# Fitting a nanobody to a helical face of a DnaJ-like protein

A leucine surrounded by charged and polar neighbours marks this mostly helical site on DnaJ-like subfamily C member 7 from Fabaceae, possibly a single domain of that protein.

Target sequence: MATIVHNMKAYCVGRELVEKLKKAIDRGNQAYKDGDLSKAEDFYTLGINSVPPSERPGCWIKPLLQCYSNRRTTRMGFGRIREALGDCLMAAALDP

Starting nanobody: EVQLVESGGGLVQAGGSLRLSCVASGITLNDNSLAWYRQPPGNERDWVATIFKSATEYADSVKGRFTVSRDNAKNTLYLQMNSLEPEDTATYYCWDENRDIWGQGTLVTVSS

A model of the two together, with the target as the first chain:
Amino acid sequence: MATIVHNMKAYCVGRELVEKLKKAIDRGNQAYKDGDLSKAEDFYTLGINSVPPSERPGCWIKPLLQCYSNRRTTRMGFGRIREALGDCLMAAALDP
Amino acid sequence: EVQLVESGGGLVQAGGSLRLSCVASGITLNDNSLAWYRQPPGNERDWVATIFKSATEYADSVKGRFTVSRDNAKNTLYLQMNSLEPEDTATYYCWDENRDIWGQGTLVTVSS
């Protein structure tokens, strides 16, 4: 049996998840503009972690890609090149 | 054995407050991405709040009334719920988003 079952319809999951991701992007972008790279990274990661690994891609794909792109940029600002490369690879896997 | 156990639910009058706890065992919560969801009677689970490190975010319906927090020393996730309304009546679940592990839930009933 699946370890956890989400009691959500596909379109409801997609809409709530898109909203959650958009909030994470907005908060991350603001922190980035404020120069708080650590906080920016945390908000983009909050968004990315909201997508269960077992979920099929849906209407949240675009904001998810934005989270990865913005986190990559933030990690480059830290000098965390290996982690930024990981974000590039994840984004490429989602949008070949 | 890895478990998340919610507690602190109960019957409360509208306008009241409750604090929910979610205690982890078999894992450390650390920097995991953690969330609260709720399931009103007869309805789907709805997102309530998420925390990752210092970053927090809330559903619009609870923003300003609910606060999510974490105490890593106690391996516990909290949800402080203020200004409760009858529409907040639900079973509340904690979720470790990184491990995809859910708790069993704690019932909150808000009476008018």

Every structure and outcome here is computed, so effects on binding are plausible estimates rather than measurements. Numbering runs sequentially along each chain, without an antibody scheme. Each round edits the parent sequence, the best nanobody so far, which changes only when a variant beats it.

## Round 1

Problem: In the binder's CDR2, Phe52 lies against target Asp42, Thr45 and Leu46, Ser54 grazes target Asp42, and Ala55 meets target Asp42 and Phe43. What does F52S/S54H/A55I do?

Solution: Predicted binding is weaker, and the pose changes. Binder Ser52 hydrogen-bonds to target Asp42, His54 reaches target Ser38, Lys39 and Asp42, and Ile55 keeps alanine's partners. These polar gains probably cannot replace the ring's cover over target Thr45 and Leu46.

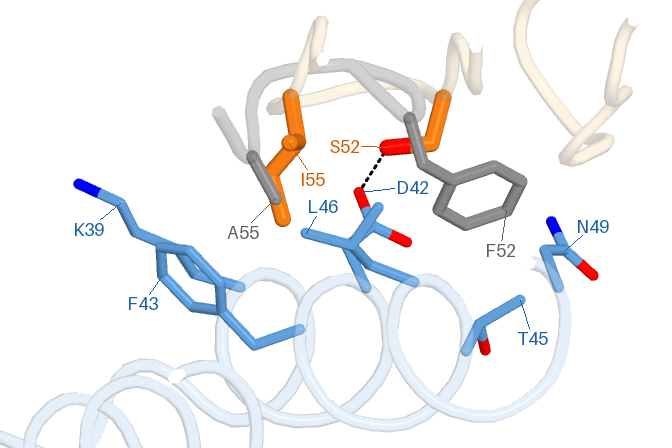
F52S and A55I near target Asp42, Phe43 and Leu46, with old side chains gray, new ones orange and target residues blue. In every panel, a dashed line is a polar contact in that particular model; the text goes by what most predictions agree on, which may be fewer bonds.

## Round 2

Problem: Binder Lys53 touches target Asp42, Glu57 touches target Lys23 and salt-bridges target Arg27, and Tyr58's backbone bonds to target Lys23. How does K53T/E57Q/Y58F fare?

Solution: It ranks far lower, with no reliable pose. Removing charges that complement the target may contribute, but the edits cannot be separated.

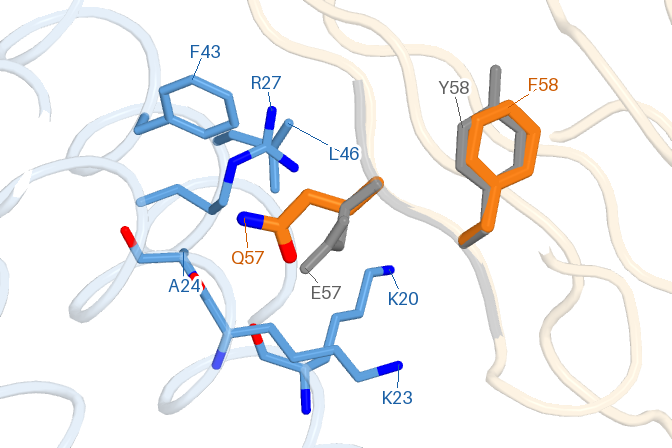
E57Q and Y58F overlaid on the parent pose near target Lys23 and Arg27.

## Round 3

Problem: Binder Ile51 only brushes target Leu46, while Ala55 meets target Asp42 and Phe43. What follows from I51G/A55I?

Solution: The modelled interface deteriorates sharply. Binder Ile55 keeps alanine's partners, but Gly51 makes no lasting contact. The pose shifts, forming a salt bridge from binder Lys53 to target Asp42 while losing the backbone bond to target Arg27. Glycine may deprive CDR2 of internal support.

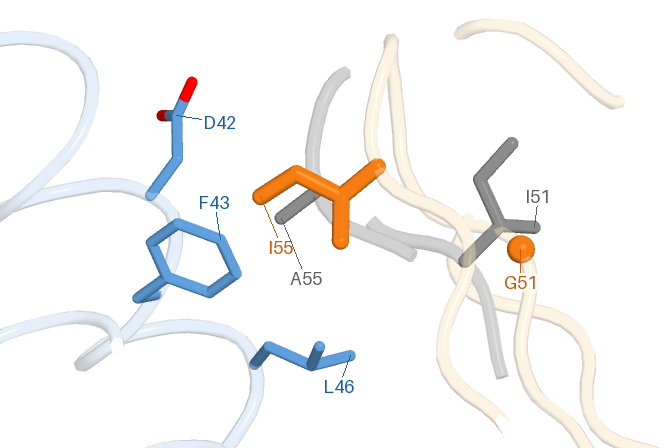
I51G and A55I beside target Asp42, Phe43 and Leu46.

## Round 4

Problem: Binder Lys53 rests on target Asp42, and Thr56 bonds through its backbone to target Arg27. Would K53N/T56M help?

Solution: It is expected to hurt badly, and no convincing pose emerges. Methionine could make the same backbone bond, so suspicion falls on the lost positive charge or an altered loop shape.

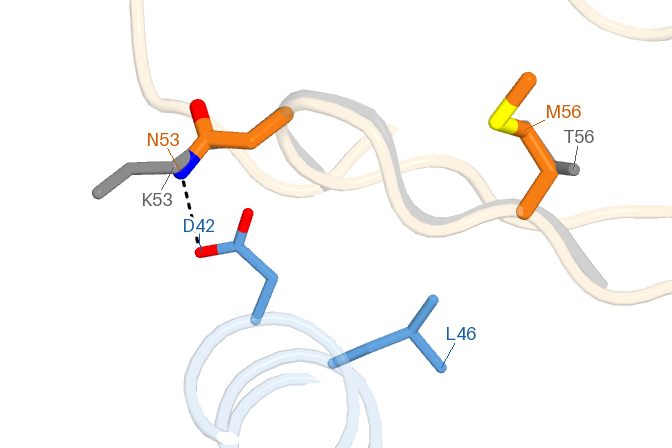
K53N and T56M with target Asp42 and Leu46.

## Round 5

Problem: Ser33, in the binder's CDR1, contacts target Asn49, and Thr56 makes the backbone bond to target Arg27. Where does S33G/T56N rank?

Solution: It ranks much lower. Binder Asn56 keeps that bond and Ser54's backbone gains one to target Asp42, but Gly33 loses touch with the target. Position 33 probably needs a side chain to reach the helix.

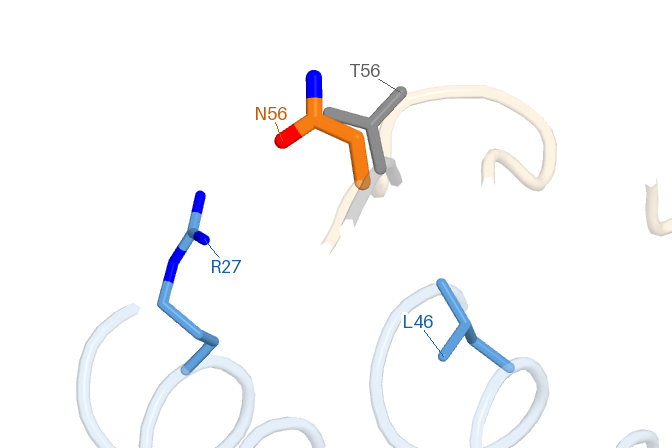
T56N with target Arg27 and Leu46.

## Round 6

Problem: With binder Ser33 still against target Asn49 and Thr56 bonded to target Arg27, what does S33N/T56V do?

Solution: It comes out ahead in the prediction and becomes the parent sequence. Binder Asn33 nestles against target Leu46 and Asn49, hydrogen-bonding to the Leu46 backbone and to target Ser50. Binder Val56 keeps its backbone bond, and Ser54's backbone gains one to target Asp42. The amide's reach and ability to both donate and accept hydrogen bonds likely help, though valine may contribute.

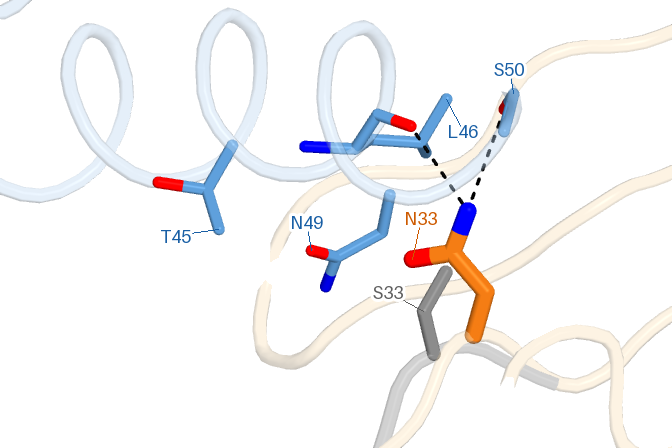
S33N among target Leu46, Asn49 and Ser50.

## Round 7

Problem: Binder Phe52 covers target Asp42, Thr45 and Leu46, and Glu57 engages target Lys23 and Arg27. What happens with F52Y/E57P?

Solution: Predicted binding is far weaker, and the pose becomes uncertain. Proline may distort the CDR2 backbone, or tyrosine's hydroxyl may crowd the helix.

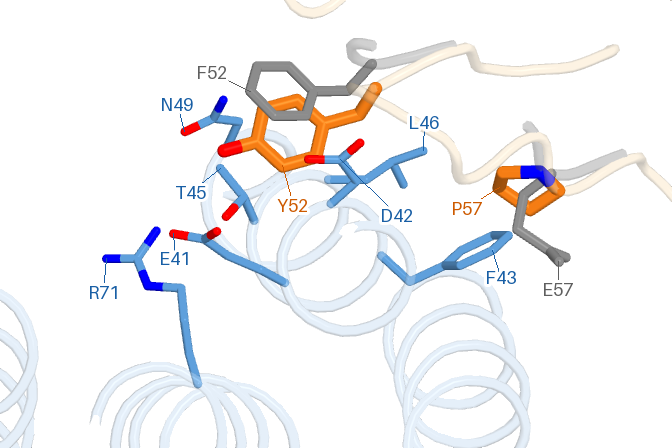
F52Y and E57P overlaid on the parent pose near target Asp42, Phe43 and Leu46.

## Round 8

Problem: Binder Asn33 bonds to target Leu46 and Ser50, and Glu57 pairs with target Arg27. How does N33Y/E57W compare?

Solution: It falls far behind in the prediction, without a dependable pose. The large rings may not fit, and tyrosine cannot reproduce the amide's bonding geometry.

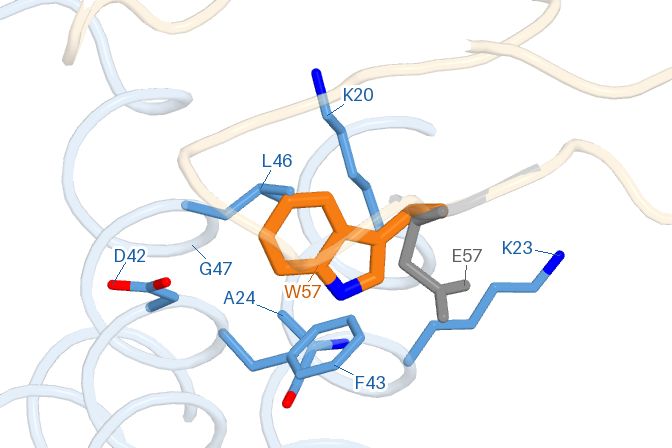
E57W overlaid on the parent pose near target Lys20, Lys23, Phe43 and Leu46.

## Round 9

Problem: Binder Lys53 touches target Asp42, while Glu57 meets target Lys23 and Arg27. What is expected of K53H/E57R?

Solution: The variant ranks far lower and finds no trustworthy pose. Arginine would face positive target residues, making repulsion plausible, while histidine largely gives up lysine's charge.

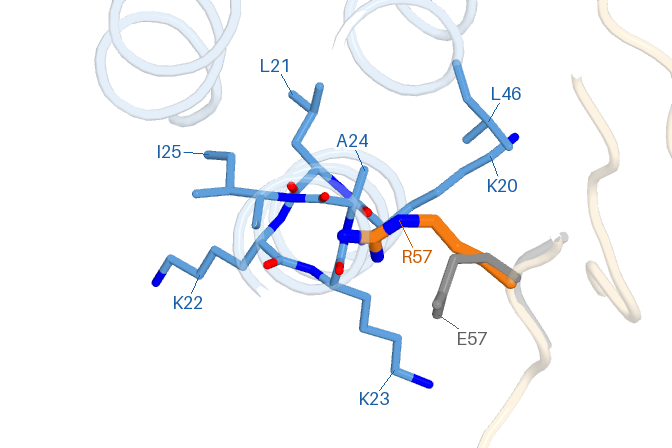
E57R overlaid on the parent pose near target Lys20, Lys23 and Leu46.

## Round 10

Problem: Binder Ala55 touches target Asp42 and Phe43, and Glu57 touches target Lys23 and salt-bridges target Arg27. What does A55V/E57I change?

Solution: The modelled interface improves, giving a new parent sequence. Binder Val55 adds target Lys39, while Ile57 settles against target Lys20, Lys23, Phe43 and Leu46. Binder Tyr37 gains hydrogen bonds to target Glu16 and Lys20, as Thr50 and Ser54 lose theirs. Burying nonpolar surface, including the lysines' hydrocarbon stems, apparently outweighs the salt bridge, though the edits share the credit.

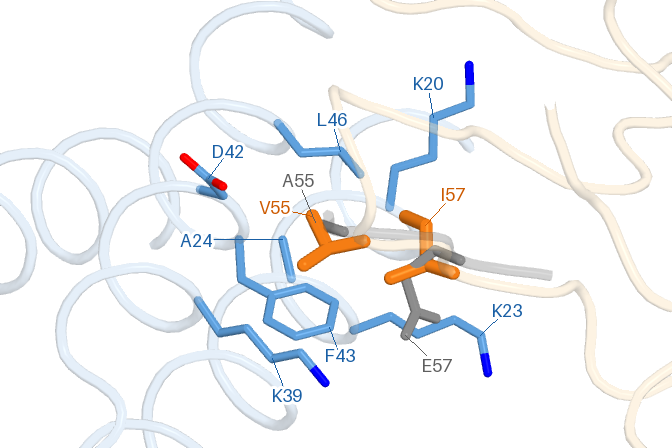
A55V and E57I among target Lys20, Lys23, Lys39, Phe43 and Leu46.

## Round 11

Problem: Binder Ala59 skims target Glu19 and Lys23. In CDR3, Trp95 now only grazes target Lys20, and Asn98 bonds to the backbone of target Asn49. How does A59H/W95R/N98H fare?

Solution: Predicted binding is stronger, and these edits join the parent sequence. Binder His98 bonds to the backbone of target Val51 and leans on target Pro53, while Glu97 gains packing against target Ser50. Binder His59 stays marginal, Tyr58 loses its backbone bond, and Arg95 sits near the like-charged target Lys20. Histidine's reach into the target loop is the likeliest benefit.

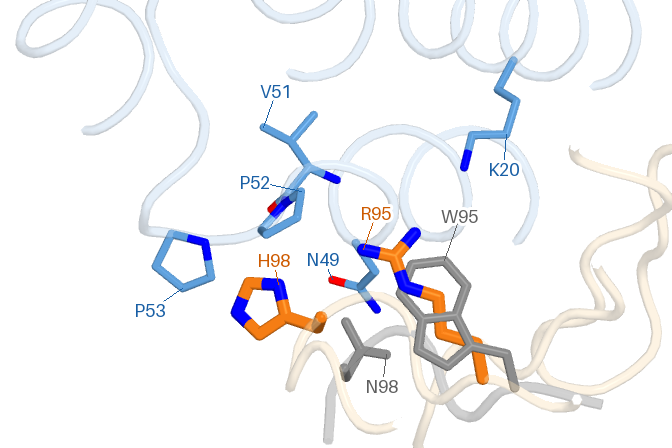
W95R and N98H with target Lys20, Val51 and Pro53.

## Round 12

Problem: Binder Lys53 meets target Asp42, and Ile57 fits against target Lys20, Lys23, Phe43 and Leu46. What does K53Y/I57V do?

Solution: It ranks much lower, with no credible pose. Valine may underfill the patch, but every replacement of binder Lys53 has accompanied a lost pose, so tyrosine is also suspect.

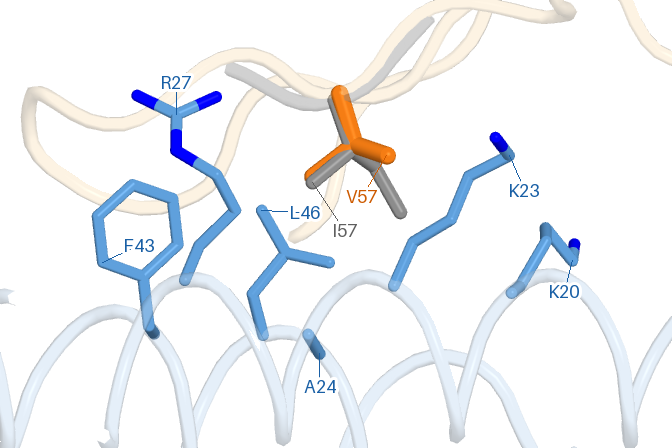
I57V overlaid on the parent pose near target Lys23, Phe43 and Leu46.

## Round 13

Problem: Binder Phe52 covers target Asp42, Thr45 and Leu46, and His98 contacts target Val51 and Pro53. Would F52D/H98Q help?

Solution: It is expected to hurt. Binder Asp52 retains target Leu46 and hydrogen-bonds to target Asn49, while Gln98 leaves the loop for that same asparagine. Binder Lys53 gains a salt bridge to target Asp42, which probably cannot repay the lost ring contacts.

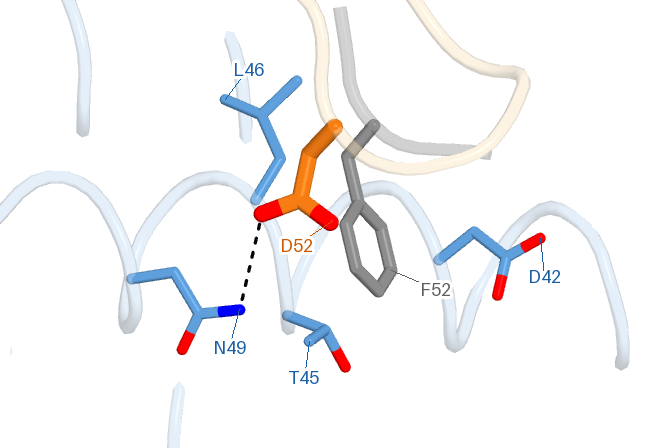
F52D beside target Asp42, Thr45, Leu46 and Asn49.

## Round 14

Problem: Binder Val55 touches target Lys39, Asp42 and Phe43, and Ile57 touches target Lys20, Lys23, Phe43 and Leu46. What follows from V55K/I57D?

Solution: Predicted binding is much weaker, and no pose is dependable. Although opposite charges lie nearby, burying charged groups against target Phe43 is probably costly.

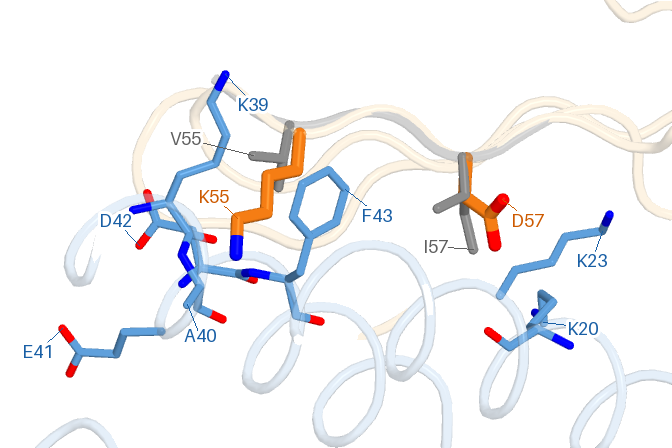
V55K and I57D overlaid on the parent pose near target Lys23, Asp42 and Phe43.

## Round 15

Problem: Binder Phe52 lies on target Asp42, Thr45 and Leu46, while Glu97 salt-bridges target Lys20 and hydrogen-bonds to target Ser50. Where does F52Y/E97S land?

Solution: It lands far behind in the prediction, its pose unresolved. Serine lacks glutamate's reach and charge, though tyrosine also accompanied the lost pose in round 7.

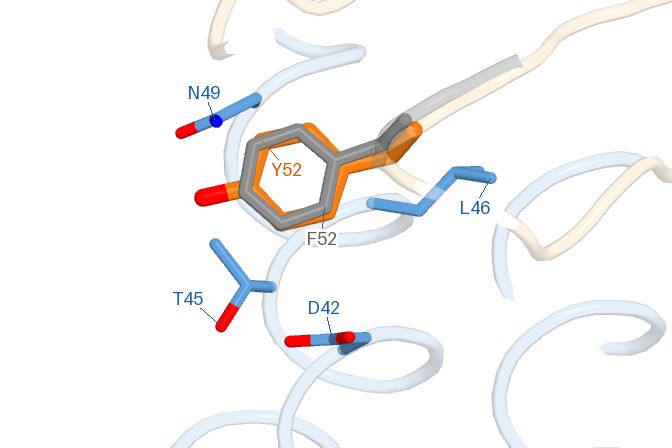
F52Y overlaid on the parent pose near target Asp42, Thr45 and Leu46.

## Round 16

Problem: Binder Asn33 bonds to target Leu46 and Ser50, Val55 touches target Lys39, Asp42 and Phe43, and Glu97 engages target Lys20 and Ser50. What about N33T/V55A/E97S?

Solution: The modelled interface deteriorates severely. Binder Thr33 and Ala55 hold no consistent contact, and Ser97 merely brushes target Asn49. Shortening these side chains together probably removes too many anchors.

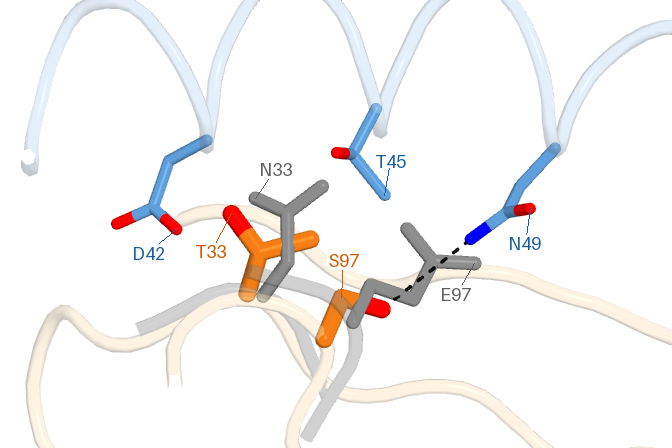
N33T and E97S near target Asp42, Thr45 and Asn49, with the parent binder overlaid on the new pose.

## Round 17

Problem: Binder Thr50 touches target Leu46, and His98 contacts target Val51 and Pro53. How does T50F/H98L compare?

Solution: It ranks far lower. Binder Phe50 adds target Lys20, which Ile57 loses, and Leu98 only skims target Asn49. The phenyl ring may crowd its neighbours, and leucine's side chain cannot hydrogen-bond to the target loop.

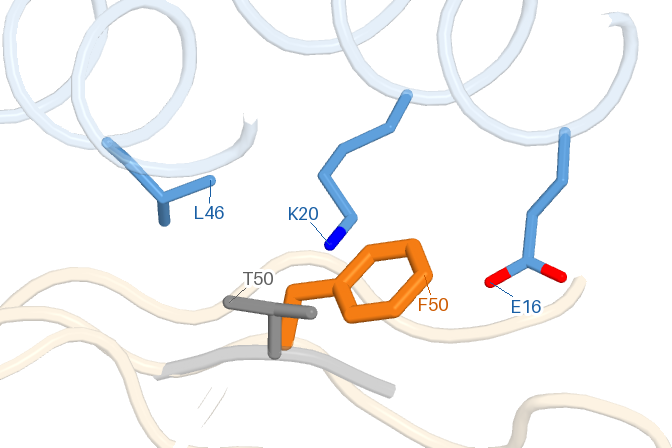
T50F with target Glu16, Lys20 and Leu46.

## Round 18

Problem: Binder Val55 meets target Lys39, Asp42 and Phe43, and Arg95 lies near target Lys20. What does V55L/R95W do?

Solution: Predicted binding is essentially unchanged, so the parent sequence stays. Binder Leu55 keeps valine's partners, Trp95 makes no persistent contact, and contacts elsewhere come and go. Barring effects that cancel, position 55 tolerates leucine, and Arg95 contributed little in round 11.

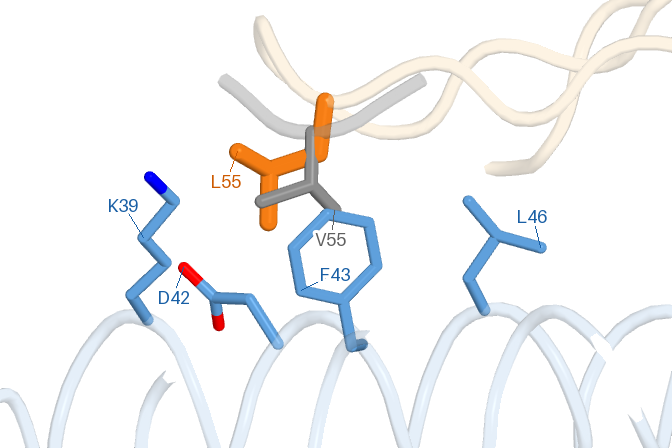
V55L against target Lys39, Asp42 and Phe43.

## Round 19

Problem: Binder Asn33 bonds to target Leu46 and Ser50, and Ile51 grazes target Leu46. What results from N33M/I51W?

Solution: Predicted binding is far weaker. Binder Met33 touches target Leu46, Asn49 and Ser50 without hydrogen bonds, Trp51 makes no stable contact, and Phe52 and His98 lose some packing. Both the missing amide and a disturbed CDR2 could be responsible.

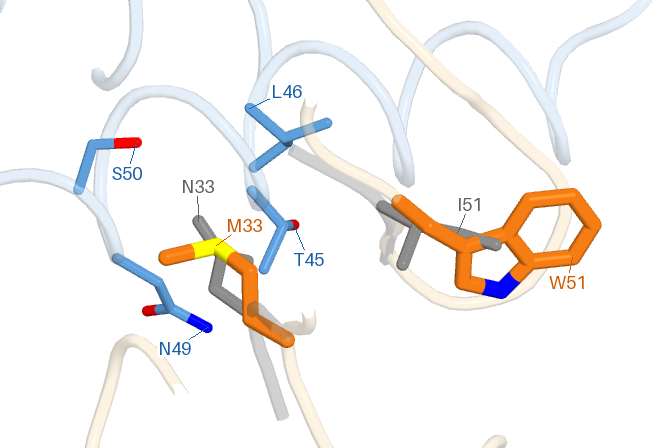
N33M and I51W with target Leu46, Asn49 and Ser50.

## What this target wants

The best design comes from round 11 and carries S33N/A55V/T56V/E57I/A59H/W95R/N98H. It ranks far above the start, with a confidently predicted interface.

Final nanobody: EVQLVESGGGLVQAGGSLRLSCVASGITLNDNNLAWYRQPPGNERDWVATIFKSVVIYHDSVKGRFTVSRDNAKNTLYLQMNSLEPEDTATYYCRDEHRDIWGQGTLVTVSS

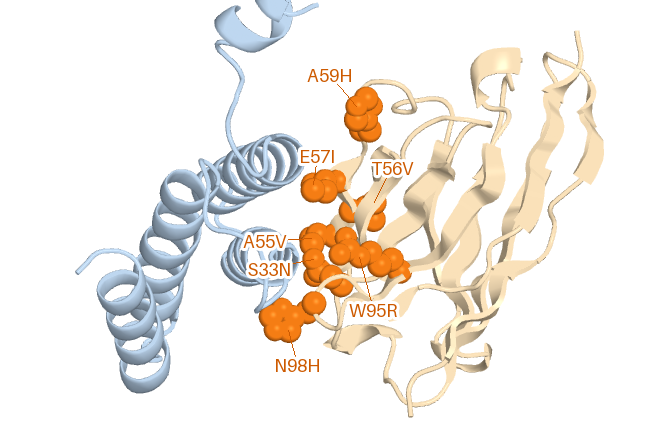
The final complex, with the target pale blue, the binder pale orange and side chains that differ from the start as orange spheres.

The predictions favor a nonpolar centre over target Phe43 and Leu46: phenylalanine at binder position 52, valine or leucine at 55, and isoleucine at 57. Around it they favor polar side chains with suitable reach: binder Asn33 for the target's Leu46 backbone and Ser50, Glu97 for target Lys20, His98 for the target loop, and Lys53 beside target Asp42. Binder Tyr37, Trp47 and Asp60 support the edge at target Lys20 and Lys23, while position 56 contacts target Arg27 through its backbone.

They disfavor burying charges at binder positions 55 and 57, placing large rings at 33, 50 or 57, shortening Asn33 or Glu97, and replacing Ile51, Phe52 or Lys53. Because edits always came in groups, each preference remains an inference.